# Interface swaps in a minibinder against an ABC transporter-related protein

The starting design was a 67-residue minibinder that laid two helices against a largely helical patch of an ABC transporter-related protein from Thermoproteota. All structures and binding changes described here were computed, not measured.

Target sequence: MYRGVVKSFGGVTVLRNVDIDVDSCEIVALLGPNGSGKSTLFKMSIGVVKPDSGFIRVGGIDPVSNPVEARRAVGYLPEEPLIYESLLLEEYLSFVLSVYGVKASVDEVRGVVRALGLEEHMGKFMGELSYGNKRKAMIATIILRDPKILVLDEVFSGLDVASVKIIRSWLEEKRSRGAAIIFSTHVLPIAEAVADRIVVINNGEIVVSAKPNELKDFFKSRNLEDIYLRLTGYRSEYEEIIRALGHR

Starting design: PLEELEESIDTFVDGFMVVRPARDSDRELIRELLKVFFDLFYDPIDDEDELEAMVDRALEVVRERDQ

Folding the sequences together gives this model.
């Protein structure tokens, strides 16, 4: 939950009085062009960025006052993978699970690793992994932690078709179990395929919050077709992801 | 404060010792795992001198626990 959130960097305003609620059992897509403030807002959920005004609550926790507690409660996926070039993937997974106190069985860990196509990479350095495989490694730790709050920046970026389907199924199962889920995308068809509600952000402002089937008419009625066109423009790499999500 | 830093180092060492017993040659591994740990729970470490001091302290705690 974000209320009245404002943020500027060096005199440049990035977020302009943003309000977002995410309920339990809900998948919300934060949809907007790159540079619209999505990642900045998500970093506030774990206390990495502090708002200039307004407040955030994640599971009743204020991440500004209690960042460690927020980071333990929230499954956070950053858009850019953190650099751990000297760690083997196996070491990364073991360490993250250990510090979170995850009591997953060997079979549970193996199952997630295999499902995400990471089994053959376990003996490789993180620095050797593709962008997509680095992200899948981070997602694997989040799946195994099983948190009730998910904040996932560009969660489908860099994934192959098989992984897209697995991640969508994972989000749907988490929702059915009471999780509150927000993910970001700049690709409208992805938001339409996955989310229960789409929150559109542009230039740090919330433009609309609507169900996927209502969004096109909302843009037309508000003369916002230029924003709509930017959100439908995407690279060919997203065509397979969209097909996998839209056609199931 | 210093007490919070000592607690963070102790927590880090607890997590590390589950992976494997530390060796003197593990300085680079401990440096990378400290980055992971602070990225997960605290603010990222931006100052290289601060990072090296934390690595030194983590190695000291590991050696103390191996006695």

Binder residues F12, V19, L33, V36 and F37 gathered around target F95. On one side, binder E32 lay against the target loop at S86 and L87. On the other, binder L40 and F41 reached target Y100, while binder F41, Y42 and D43 made polar contacts with target R71. Each design was built on the best so far, called the current lead, and all swaps refer to binder positions.

## 1. E32L+L40V

According to the prediction, E32L+L40V bound the target far worse than the starting design. Binder E32 had rested on target S86 and L87, and binder L40 on target V96 and Y100. The variant could not be placed reliably. Valine may have been too short to reach target Y100, but the two swaps were not separated.

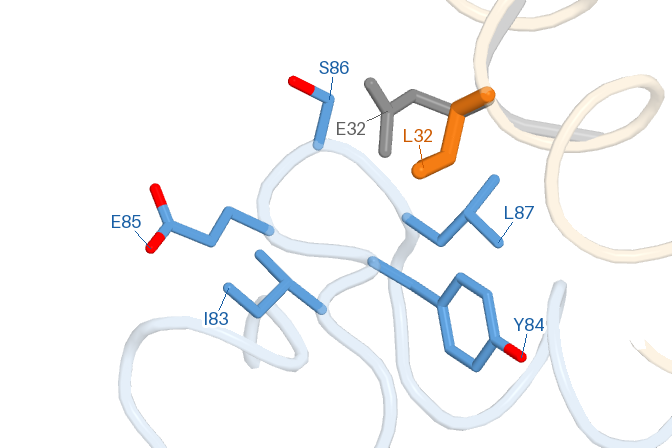
E32L laid onto the earlier pose near target S86 and L87, with the old side chain gray, the new one orange and target residues blue. These views use one predicted model apiece and draw its polar contacts as dashes; the discussion ignores those that don't recur across predictions.

## 2. V36A

With V36A, the complex was predicted to form far less readily. Binder V36 had nestled among target Y84, Y92 and F95, and no dependable binding arrangement emerged without it. Alanine lacks valine's branching methyl groups and probably left this aromatic hollow underfilled. The starting design remained the lead.

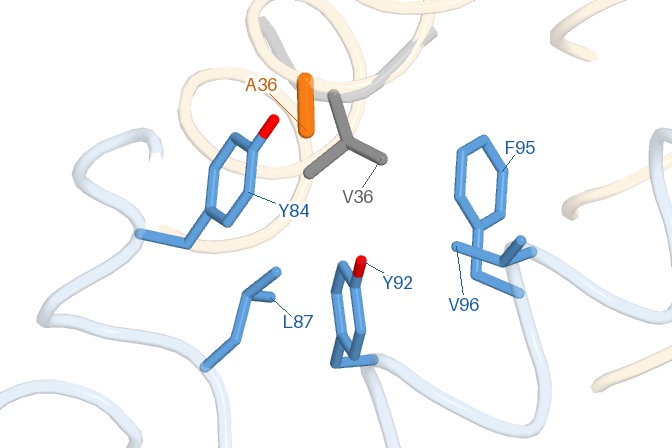
V36A laid onto the earlier pose among target Y84, Y92 and F95.

## 3. G15A+E32L

Versus the starting design, G15A+E32L was predicted to bind better, and it became the current lead. Binder G15 had offered a backbone hydrogen bond to target S98, whereas alanine touched target F95, S98 and V99. Binder L32 kept glutamate's neighbours, target S86 and L87, without bringing a charge against them. Added nonpolar contact at either site could explain the gain, which came although binder V36 lost touch with target Y92.

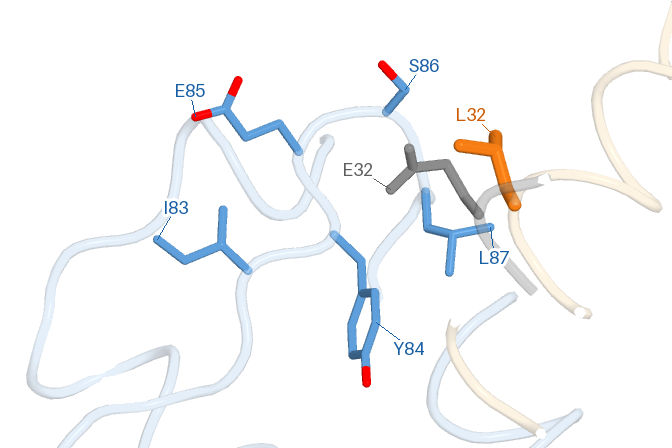
E32L beside target Y84, E85, S86 and L87.

## 4. A15T+V36E

Set against the current lead, A15T+V36E was a far weaker predicted binder. Binder A15 had fitted against target F95, S98 and V99, and binder V36 against target Y84 and F95. The new contacts could not be established. Burying a carboxylate among aromatic rings was a likely cost, though threonine may also have crowded position 15.

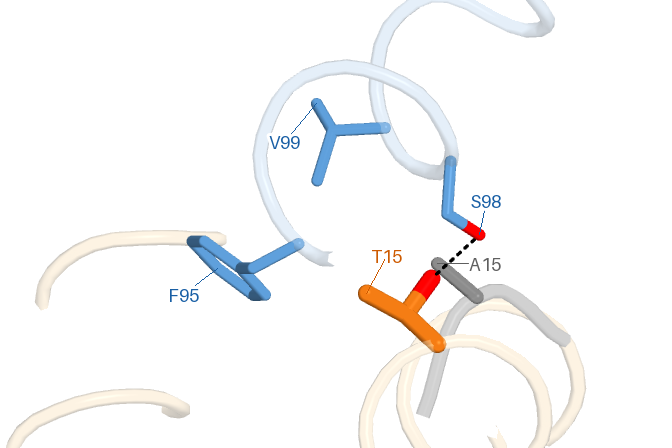
A15T near target F95, S98 and V99.

## 5. V36W+L40E

With V36W+L40E in place, the binder was expected to bind far worse. The original side chains had covered target Y84, F95, V96 and Y100, and the variant had no convincing placement. Tryptophan may have overfilled the space that suited valine, but its effect could not be separated from that of the new charge at position 40.

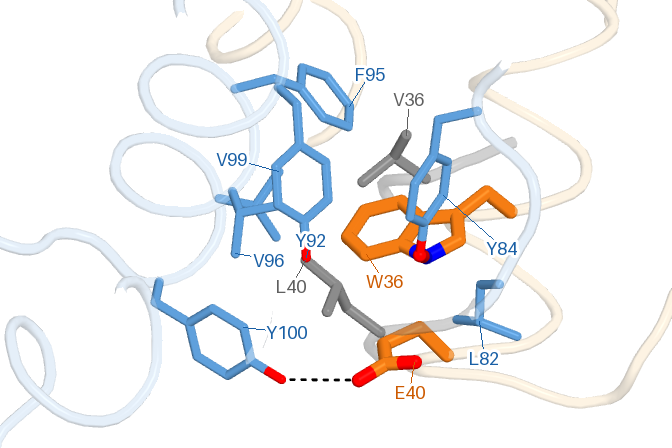
V36W+L40E amid target Y84, Y92, F95, V96 and Y100.

## 6. V19T+F41Y

The computed verdict on V19T+F41Y was strongly detrimental. Binder V19 had leaned on target S94 and F95, while binder F41 lay against target R72, V99 and Y100. Each swap introduced a hydroxyl, which is costly to bury without a partner. That explanation stayed tentative because the bound arrangement was uncertain.

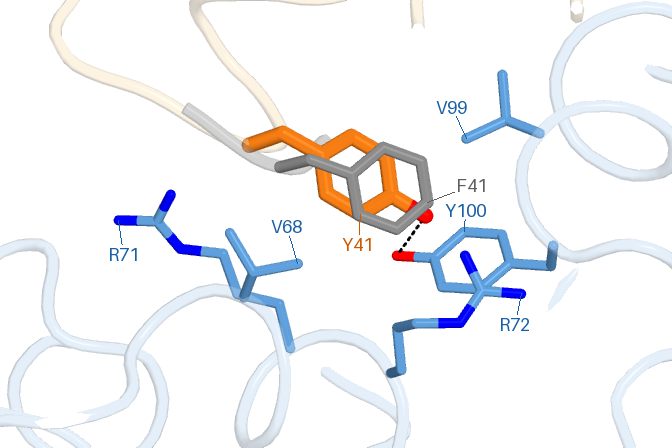
F41Y near target R71, R72, V99 and Y100.

## 7. L40E

The prediction had L40E binding far worse than the current lead. Leucine had made nonpolar contact with target V96 and Y100, and the glutamate variant gave no trustworthy complex. In this particular background, the charged side chain apparently could not make up for the lost packing.

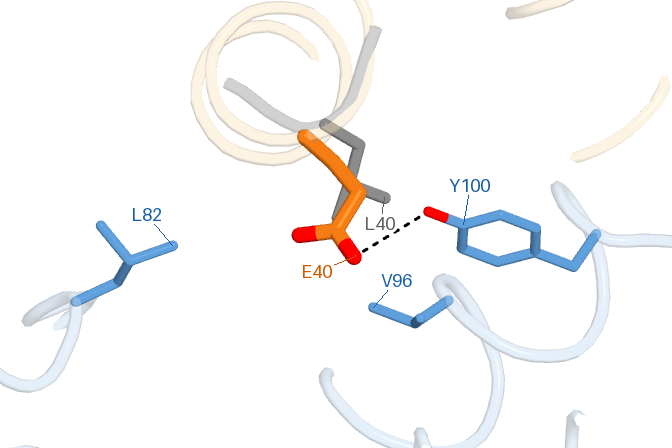
L40E beside target L82, V96 and Y100.

## 8. V19T+Y42Q

After V19T+Y42Q, the complex was expected to form much less readily. Binder V19 had contacted target S94 and F95, while binder Y42 covered target V68 and hydrogen-bonded through its backbone to target R71. The variant's position was unresolved. Either swap could have weakened nonpolar packing. V19T had also featured in design 6, but neither design isolated it.

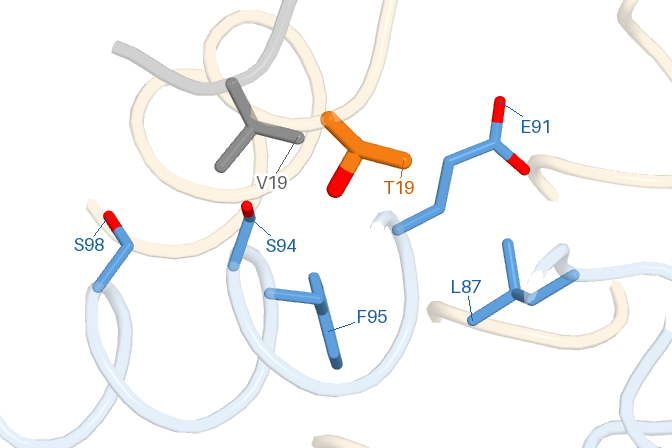
V19T near target E91, S94 and F95.

## 9. D24R

Compared with the current lead, D24R was modelled to bind far better and was carried forward. Binder D24, in the loop between the helices, had made no lasting target contact. Arginine formed a salt bridge with target E91 and a hydrogen bond to the backbone of target S86, taking both over from binder R23. Binder V19 also gained contact with target E91.

Because the polar links mainly changed hands, they did not fully explain so large a gain. Removing a negative charge near target E91 may have contributed.

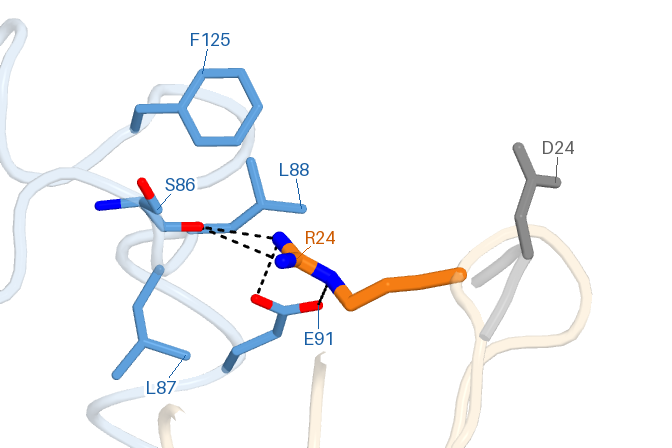
D24R near target S86, L88 and E91.

## 10. P21N+L40E

P21N+L40E, set against the current lead, was a stronger predicted binder, and both swaps were kept. Binder position 21 only grazed target E91 before and after. Binder E40 gave up leucine's contact with target V96 but lay against target Y100 and hydrogen-bonded to it. Binder R24, V36 and D39 gained packing with target E91, Y92 and L82, respectively, while binder F41 lost its backbone bond to target R71.

L40E alone had fared badly in design 7, so its effect may have depended on N21 or R24 in the binder. Neither new swap could be credited separately.

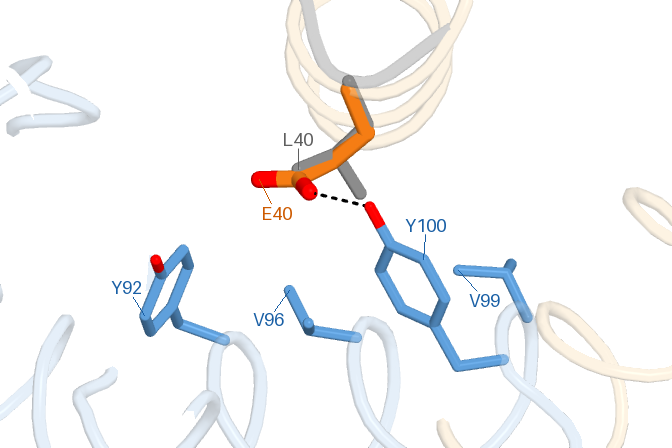
L40E beside target Y92, V96, V99 and Y100.

## 11. A15K+F41H

Carrying A15K+F41H, the binder was predicted to bind far worse. Lysine kept alanine's contacts with target F95 and S98, reached target V99 and bonded to the backbone of target S98. Histidine restored the backbone bond to target R71 but lost phenylalanine's packing with target R72 and Y100. Binder T11 and F37 also came away from target V99. The new hydrogen bonds apparently did not repay the lost packing.

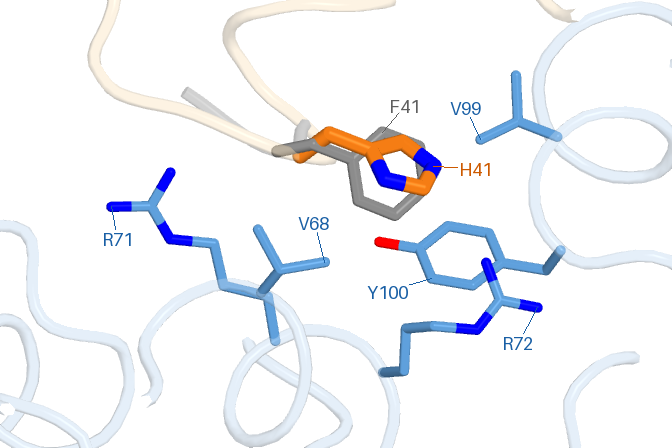
F41H near target R71, R72, V99 and Y100.

## 12. V19Y

V19Y was computed to be strongly detrimental. Valine had touched target E91, S94 and F95. Tyrosine added a hydrogen bond to target E91 but no longer met F95. Binder T11 and R24 also lost packing with target V99 and E91, respectively. The large ring probably could not occupy valine's compact site and disturbed the surrounding fit.

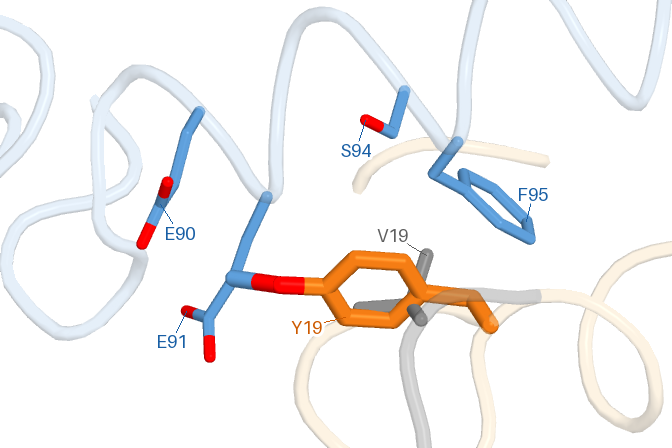
V19Y beside target E91, S94 and F95.

## 13. D39M+F41Y

According to the prediction, D39M+F41Y bound worse than the current lead. Methionine stayed against target L82 but lost aspartate's packing and hydrogen bond with target Y84. Binder Y41 traded contact with target Y100 for V68 and added hydrogen bonds to target R71, R72 and the V99 backbone. Losing hold of either target tyrosine may have outweighed those additions.

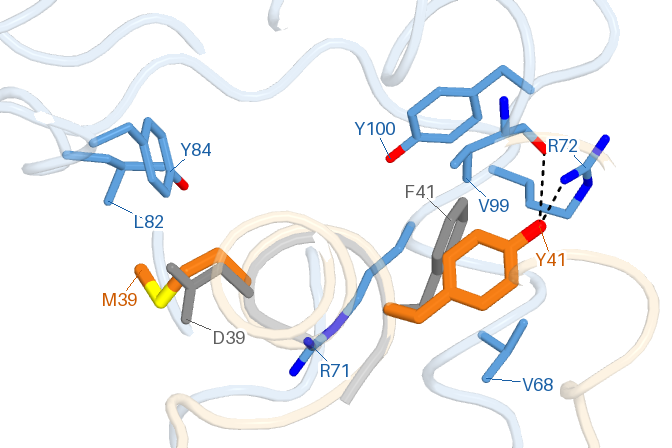
D39M+F41Y with target R71, R72, L82, Y84, V99 and Y100.

## 14. R24V+F41W

With R24V+F41W, the complex was predicted to form about as readily, and the lead was unchanged. Valine lost arginine's links to target S86 and E91, but binder R23 resumed the salt bridge and touched target L88. Tryptophan preserved phenylalanine's contacts with target R72, V99 and Y100. A neighbouring arginine and a retained aromatic face plausibly cushioned the changes, although opposing effects could also have cancelled.

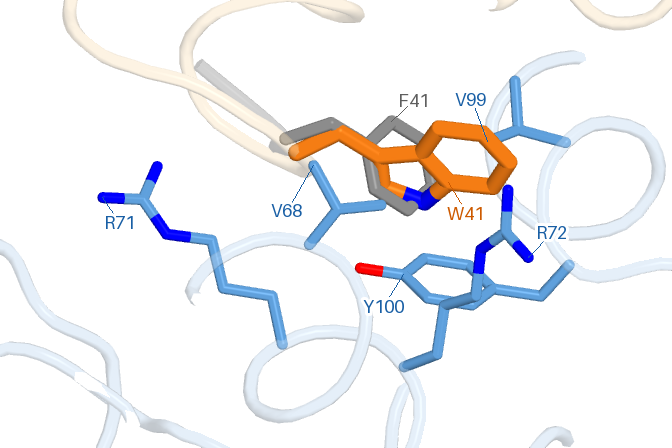
F41W near target R72, V99 and Y100.

## 15. L32Y+E40Y

Versus the current lead, L32Y+E40Y was computed to bind far worse. Binder Y32 remained against target S86 and L87. Binder Y40 spread across target L82, V96 and Y100, hydrogen-bonding to target Y92 instead of Y100. Meanwhile, binder R24, V36 and D39 lost the packing gained in design 10, suggesting that one or both bulky rings had shifted the wider interface.

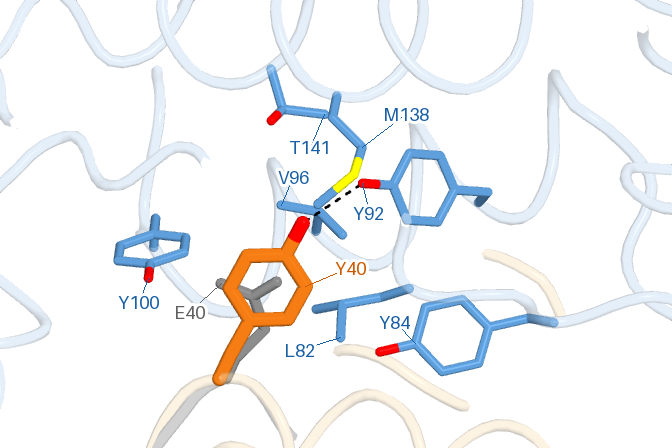
E40Y among target L82, Y92, V96 and Y100.

## 16. V19I+L33Y

Set against the current lead, V19I+L33Y was a much weaker modelled binder. Isoleucine kept valine's contacts with target S94 and F95 but lost E91. Tyrosine added target E91 to leucine's partners, target L87 and F95, and binder T11 parted from target V99. These modest changes did not explain the large drop, though crowding around target F95 was possible.

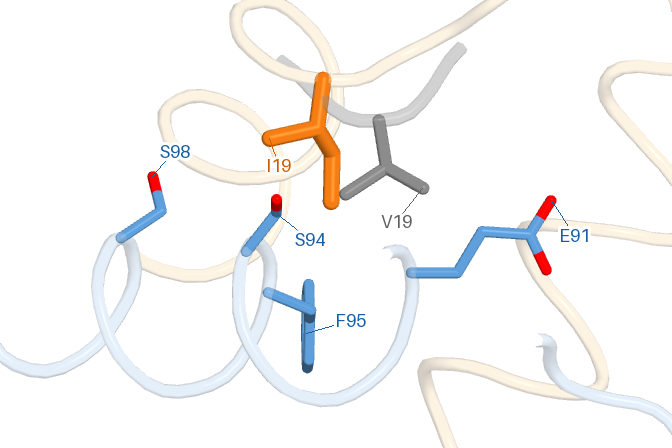
V19I near target E91, S94, F95 and S98.

## 17. T11E+E40L

The computed effect of T11E+E40L was inconsequential, and the current lead stood. Binder position 11 exchanged contact with target V99 for a salt bridge to target R72. Leucine at position 40 regained target V96 and still touched Y100 but could not hydrogen-bond to it, and binder V36 lost target Y92. Gains and losses may have balanced, so glutamate at position 40 did not appear essential.

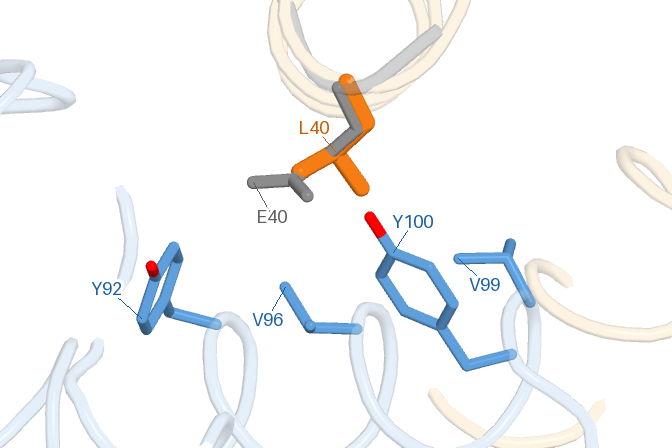
E40L beside target Y92, V96, V99 and Y100.

## The best design and what the predictions favored

Design 10 ranked best overall. It carried G15A+P21N+D24R+E32L+L40E and was predicted to bind far better than the starting design.

Final sequence: PLEELEESIDTFVDAFMVVRNARRSDRELIRLLLKVFFDEFYDPIDDEDELEAMVDRALEVVRERDQ

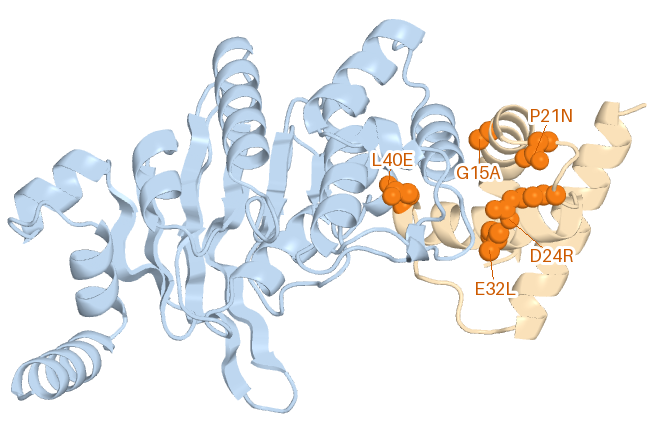
The final complex, with the target pale blue, the binder pale orange and side chains that differ from the start as orange spheres.

The predictions favored a closely fitted nonpolar core around target F95, supplied by binder F12, A15, V19, L33, V36 and F37. Single swaps supported valine at positions 19 and 36, where tyrosine and alanine, respectively, were very costly. Alanine at 15 and leucine at 32 were favored as a pair.

Around that core, the predictions favored arginine over aspartate at binder position 24, within reach of target E91 and S86. Paired swaps suggested keeping binder D39 bonded to target Y84, and phenylalanine or tryptophan at position 41 against target R72, V99 and Y100. Binder position 40 accepted leucine or, only in the later background, glutamate bonded to target Y100.

The predictions generally disfavored designs that added bulk or polarity at binder positions 15, 19, 33 or 36, placed tyrosines at both 32 and 40, or gained hydrogen bonds at the expense of packing against target F95 or Y100.